# Editing a nanobody against holo-[acyl-carrier-protein] synthase

The target was holo-[acyl-carrier-protein] synthase from Anaerolineae, an enzyme that attaches the phosphopantetheine arm to acyl carrier protein. The site was a largely helical surface where nonpolar side chains lay among charged ones, bordered by a strand and loops.

Target sequence: MVLGVGIDIVEIKEIADSIQNEAFLRRVFTHAELKAVERYRNKAEHLAGKFAAKEAFMKAIGAGIQQEVWFTQIEVLSDESGKPHIHASGEAEKRMKETNAAQIHVSISHAGDVAVAVVILDR

Starting nanobody: QVQLVESGGGSVQAGGSLRLSCAASGRTFTIKSMAWFRQAPGKERENVAVINWETGSTYYAESVKGRFTISRDNAKNTVYLQMNSLKPEDTAVYYCAASFPGFVGLGWEELFSYWGQGTQVTVSS

Backbone model:
């Protein structure tokens, strides 16, 4: 049973410009996420995908910063096959559980200069 | 590139009302949140209201909650700040700001990429 759906689209250039700011990096990305992209030449593209997934997750649970759900509580990492997964912690986790969701599905795609992510919360 | 232009500032007596407008132009499709900040003389700039452009969710600083209302008109790419029951402490330059993150909090000034020039609000006793 689908309990929530969120989608987000972000311009990769916005991420590329913003990651020049250390305060933005610390506010938005976990250490593990930043380490995971170190191997790529196009770090902004990969980080844009992760950012879109975090925004989509907040839309899916219907909660965000006003409910103390922070970007770093929504960690987006890929498994060995390259498939993205979301690991929610803190208030993000609590809010997700309040929807009675047991599983988080995420898909990330890139086209031209944008990244898009969809998040589905499932029982 | 996004340009923001504020209007509607001015002088008013305590207890009065003002409505600020902020018109956005340029690549406005990249904007997912807009906010009003203010800076009183000798003080740090503070966020007073935020609106998520996509969801319509709003957030207010405690000092203005119940008195100020942020709203938007999507057809005009314009955000408003309705300020009621104004106090002398509300005297400041008010800035409109925009950001590509939709979910931003108070004091998260670093997430706002686009800023207007500001409009003066003066509230006299």

None of these binders was made or tested, so every structure and binding effect here is a prediction. Numbering runs sequentially along each chain and follows no antibody scheme. Each mutant was built on and compared with the incumbent, the best design up to that point.

## F to D at position 103

The binder's F103, in CDR3, lay against target E55, M58, K59 and G64, with its backbone hydrogen-bonded to E55. With aspartate there, predicted binding was far weaker. The mutant had no reliable pose to inspect, but replacing a ring with a negative charge beside target E55 was probably costly.

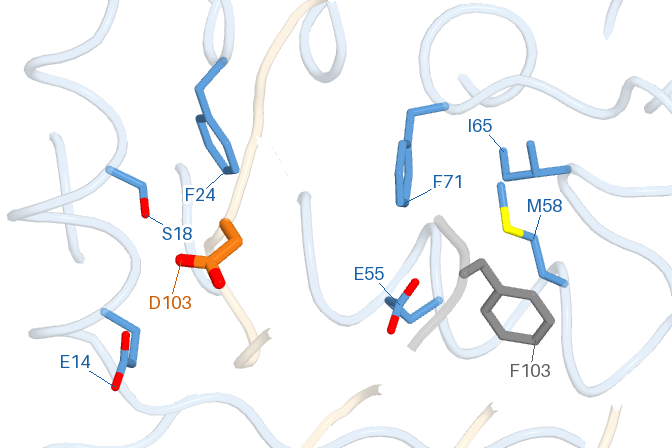
F to D at position 103, overlaid on the earlier pose near target E55, M58 and I65, with the old side chain gray, the new one orange and target residues blue. These views use one predicted model apiece and draw its polar contacts as dashes; some don't hold up in repeat predictions, and the text doesn't count them.

## F to W at position 100

Also in CDR3, the binder's F100 nestled among target V10, E14, I15, S18, F24 and F51. Tryptophan left predicted binding about the same and was not kept. It retained those neighbors and added a hydrogen bond to target S18, so the pocket apparently accepted a larger ring without rewarding it.

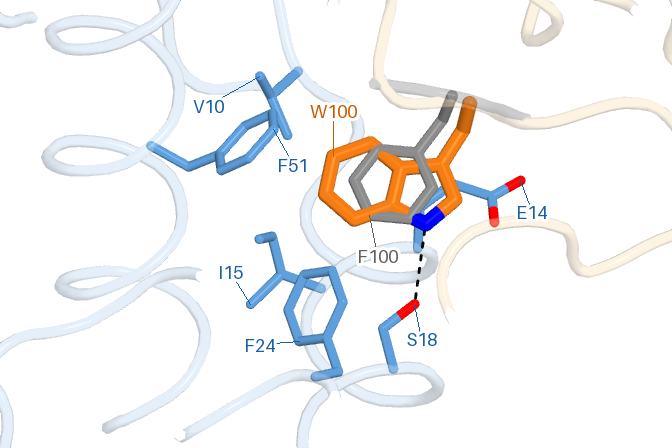
F to W at position 100, among target V10, I15, S18, F24 and F51.

## T to V at position 30

The binder's T30, in CDR1, rested on target E11. The valine mutant was predicted to bind more tightly and became the incumbent. Valine touched the same residue, while binder F103 picked up target I65. Swapping a hydroxyl for a methyl may have suited the aliphatic stretch of the glutamate.

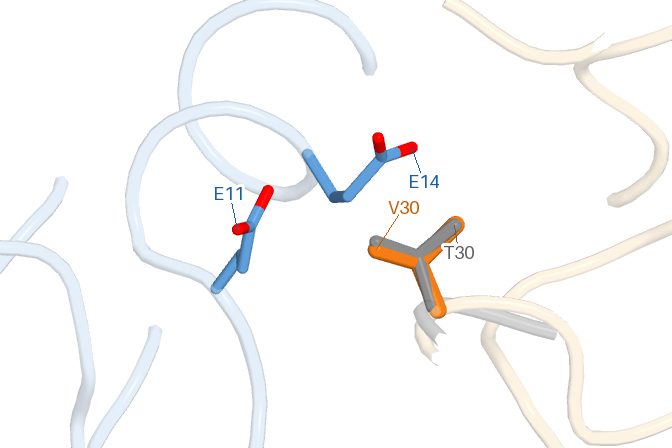
T to V at position 30, beside target E11 and E14.

## F to Y at position 100

This edit added a hydroxyl to the binder ring lying among target V10, I15, S18, F24 and F51. It was predicted to impair binding and was dropped. Tyrosine hydrogen-bonded to the backbone of target E11 but left S18 and F24. Binder P101 and G107 gained contacts, while F103 lost its hydrogen bond to target E55 and its contact with I65. In this background, the hydroxyl may have pulled CDR3 into a poorer fit.

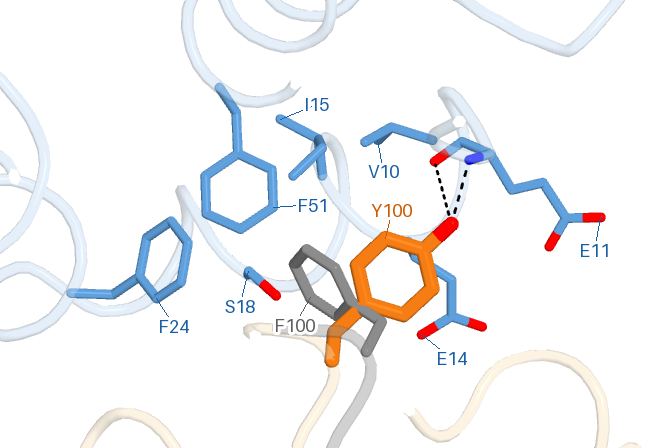
F to Y at position 100, with target E11, S18, F24 and F51.

## G to S at position 102

The binder's G102, in CDR3, made a backbone hydrogen bond to target E55. Predicted binding was weaker with serine, so glycine stayed. That bond survived, but the neighboring one from binder F103 did not, and binder Y59 and W108 lost target Q66 and F71, respectively. The loop may have needed glycine's small size or backbone freedom.

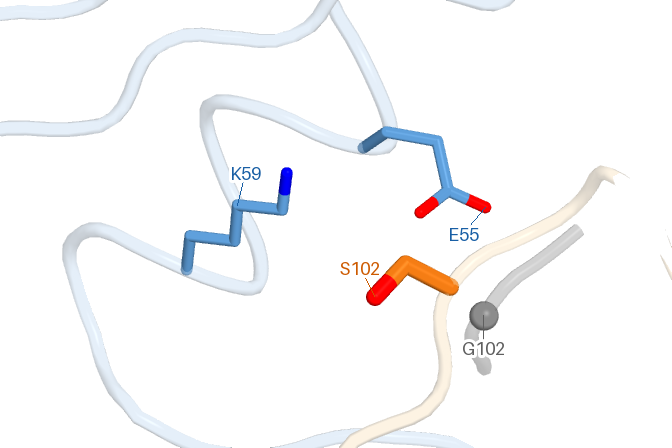
G to S at position 102, near target E55 and K59.

## F to R at position 103

In the incumbent, binder F103 spanned target E55, M58, K59, G64 and I65. The arginine mutant was predicted to bind more weakly and was set aside. Arginine touched only target M58 and K59, forming no salt bridge with E55 and losing the backbone hydrogen bond. A flexible, charged chain seemed a poor substitute for a flat ring.

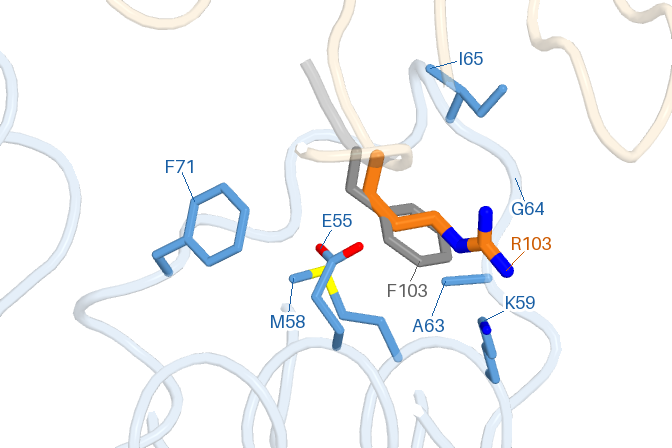
F to R at position 103, with target E55, M58, K59 and I65.

## F to V at position 103

Here a small, branched side chain replaced the same binder ring, which covered target M58 and its neighbors. Predicted binding was weaker, and the incumbent stood. Valine reached only target M58, and the backbone bond to E55 disappeared. Together with the charged mutants, this suggested that the position needed size and shape as well as nonpolar character.

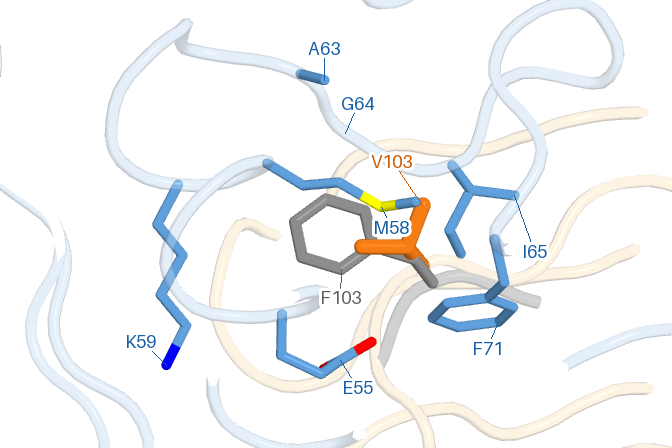
F to V at position 103, with target E55, M58, K59 and I65.

## W to D at position 108

The binder's W108, in CDR3, leaned on target R27, I65, W70 and F71. Aspartate made little difference to predicted binding and was not adopted. It gave up the hydrophobic contacts but formed a salt bridge with target R27, while binder P101 and F103 picked up target F71. These gains may have offset the missing ring and several contacts lost elsewhere.

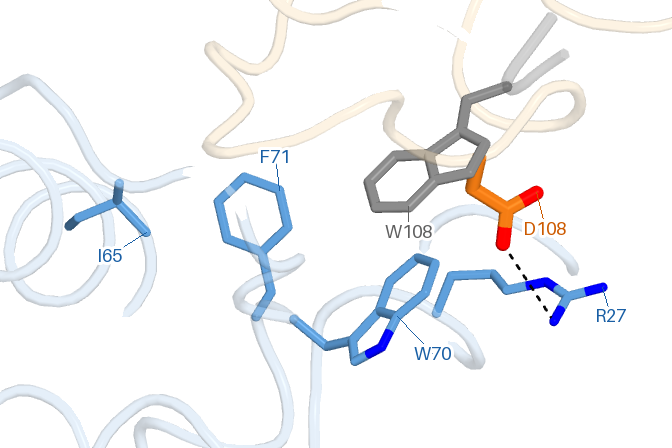
W to D at position 108, beside target R27, I65, W70 and F71.

## Y to L at position 114

Near the end of CDR3, binder Y114 touched target E14 and hydrogen-bonded to it. Predicted binding was essentially unchanged with leucine, and tyrosine remained. Leucine made no lasting contact with the target, which suggested that the tyrosine's hydrogen bond had contributed little.

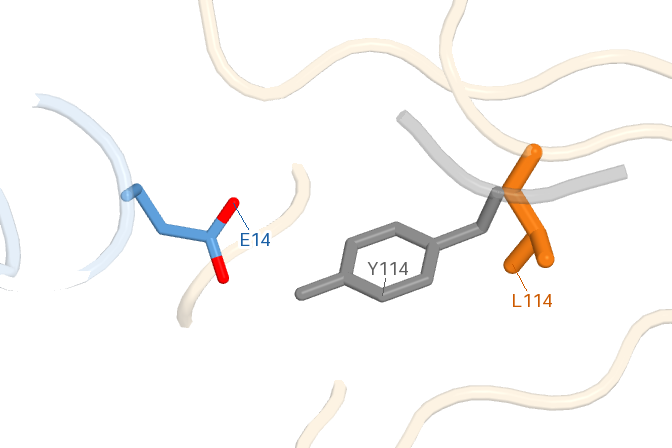
Y to L at position 114, near target E14.

## L to D at position 111

The binder's L111, in CDR3, sat against target F24 and R27. Aspartate was predicted to impair binding severely and was discarded. No dependable pose emerged. The likely problem was a charge forced against the ring of target F24, a cost that the nearby arginine apparently could not repay.

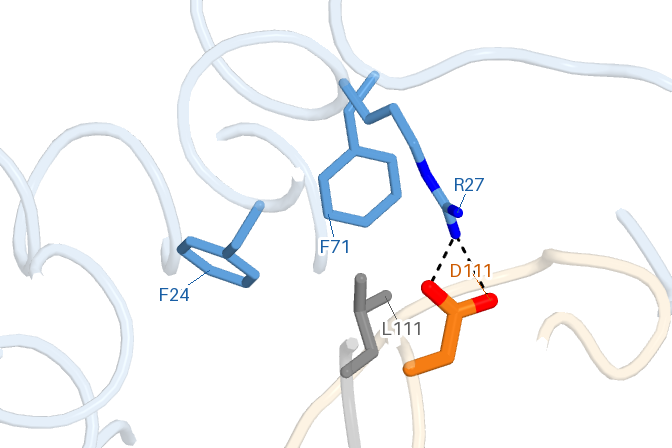
L to D at position 111, with target F24, R27 and F71.

## Y to W at position 114

This edit enlarged the binder ring that lay on target E14 and hydrogen-bonded to it. Predicted binding was stronger, making this mutant the incumbent. Tryptophan kept the packing without the hydrogen bond. The binder's own R27 gained a salt bridge to target E14, and binder F103 reached target A63, though F103 and W108 both left target I65. The broader ring may have covered the glutamate better.

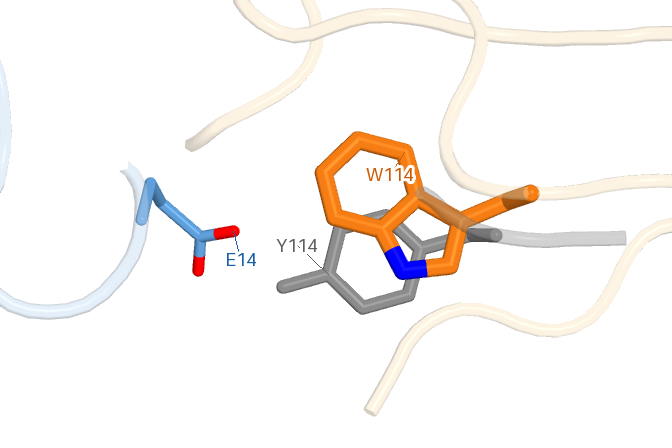
Y to W at position 114, beside target E14.

## L to F at position 111

By now, binder L111 touched target F24, R27 and F71. The phenylalanine mutant was predicted to bind about as tightly, so leucine was retained. The ring kept target F24 and R27 and traded F71 for V28. Either nonpolar side chain seemed able to cover this patch.

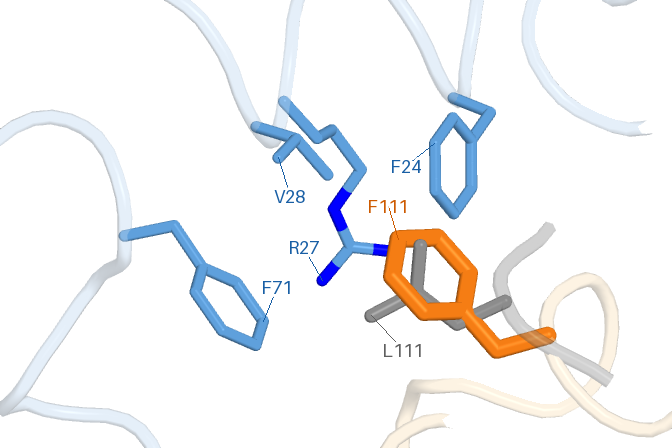
L to F at position 111, among target F24, R27, V28 and F71.

## P to A at position 101

The binder's P101, in CDR3, contacted target F51. Alanine was predicted to improve binding, and the mutant took over as incumbent. Alanine still met target F51, while binder S57 gained target I65 and binder E110 gained target F24. The local contact did not explain the improvement, though removing proline's constraint may have let the loop settle better.

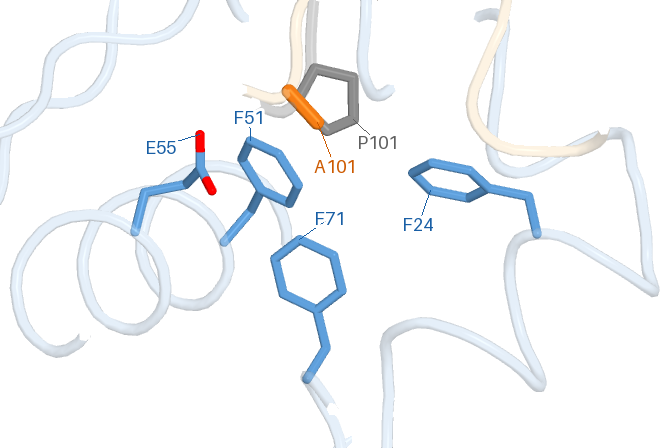
P to A at position 101, with target F24, F51, E55 and F71.

## N to T at position 52

In CDR2, binder N52 lay against target I65. Threonine had no appreciable effect on predicted binding and was not carried forward. It had no persistent target contact, and binder V30 lost target E11, but binder E54 also moved away from the like charge of target D8. These changes may have balanced out.

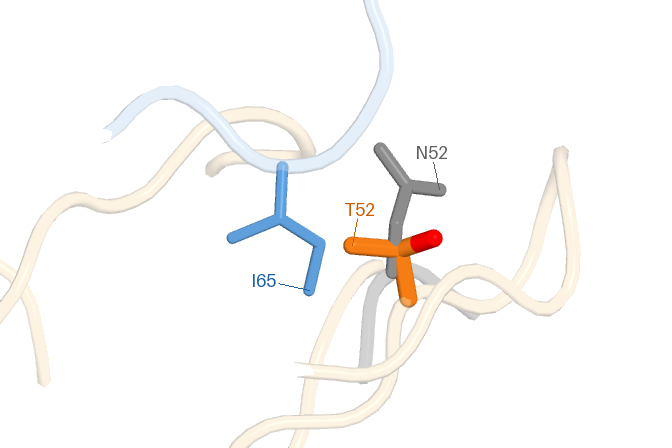
N to T at position 52, near target I65.

## F to Y at position 100, with A101 and W114 present

Binder F100 still lay among target V10, E14, I15, S18, F24 and F51. On this incumbent, tyrosine left predicted binding about level, and phenylalanine stayed. The ring held on to target F24, and the new hydrogen bond went to S18 instead of the E11 backbone. The intervening edits may have helped accommodate the hydroxyl, though neither was isolated as the cause.

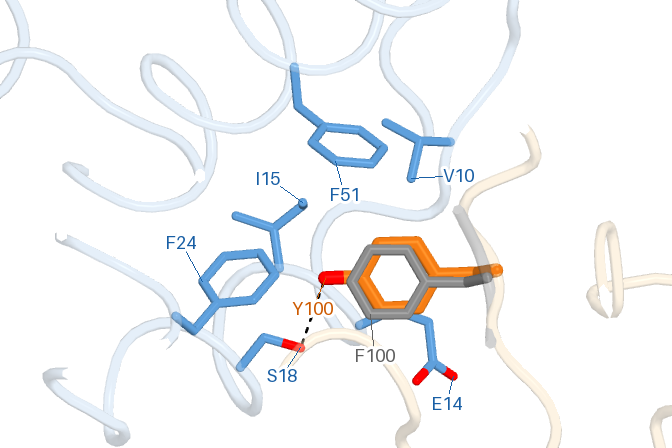
F to Y at position 100, among target V10, I15, S18, F24 and F51.

## The final design and what the target wants

The best design carried T to V at position 30, P to A at position 101 and Y to W at position 114. It was predicted to bind far more tightly than the starting nanobody, with a confidently modelled interface.

Final nanobody: QVQLVESGGGSVQAGGSLRLSCAASGRTFVIKSMAWFRQAPGKERENVAVINWETGSTYYAESVKGRFTISRDNAKNTVYLQMNSLKPEDTAVYYCAASFAGFVGLGWEELFSWWGQGTQVTVSS

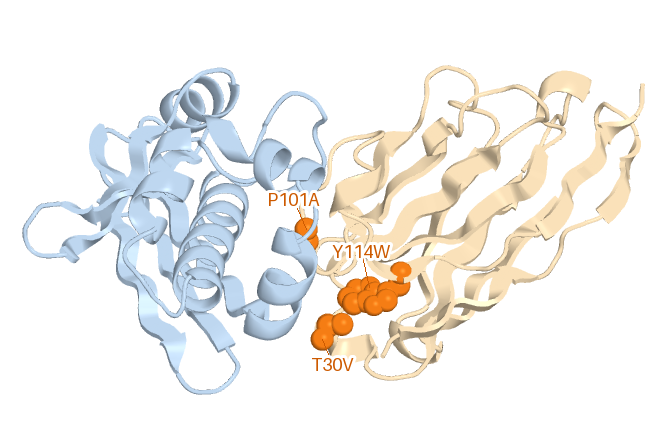
The final complex, with the target pale blue, the binder pale orange and the side chains that differ from the start as orange spheres.

The predictions favored an interface carried by nonpolar CDR3 side chains. Binder position 103 did best with phenylalanine across target E55, M58 and K59, and position 111 with leucine or phenylalanine against target F24. Position 100 took phenylalanine or tryptophan in the pocket lined by target V10, I15, F24 and F51, whereas tolerance of tyrosine depended on the background. Between the binder's rings, alanine at 101 and glycine at 102 were preferred, with the backbone at 102 and 103 hydrogen-bonded to target E55.

Around that core, the predictions favored binder V30 on target E11 and binder W114 on target E14, while binder positions 52 and 108 tolerated the substitutions tried. Salt bridges joined binder R27, K32, E54 and E110 to target E11, D8, K59 and R27, respectively, but those binder residues were never edited, so their worth remained unknown.

The predictions argued against aspartate at binder position 103 or 111 above all, and also against arginine or valine at 103 and serine at 102. Neither an opposite charge nearby nor an extra hydrogen bond was enough to make up for lost packing at the core.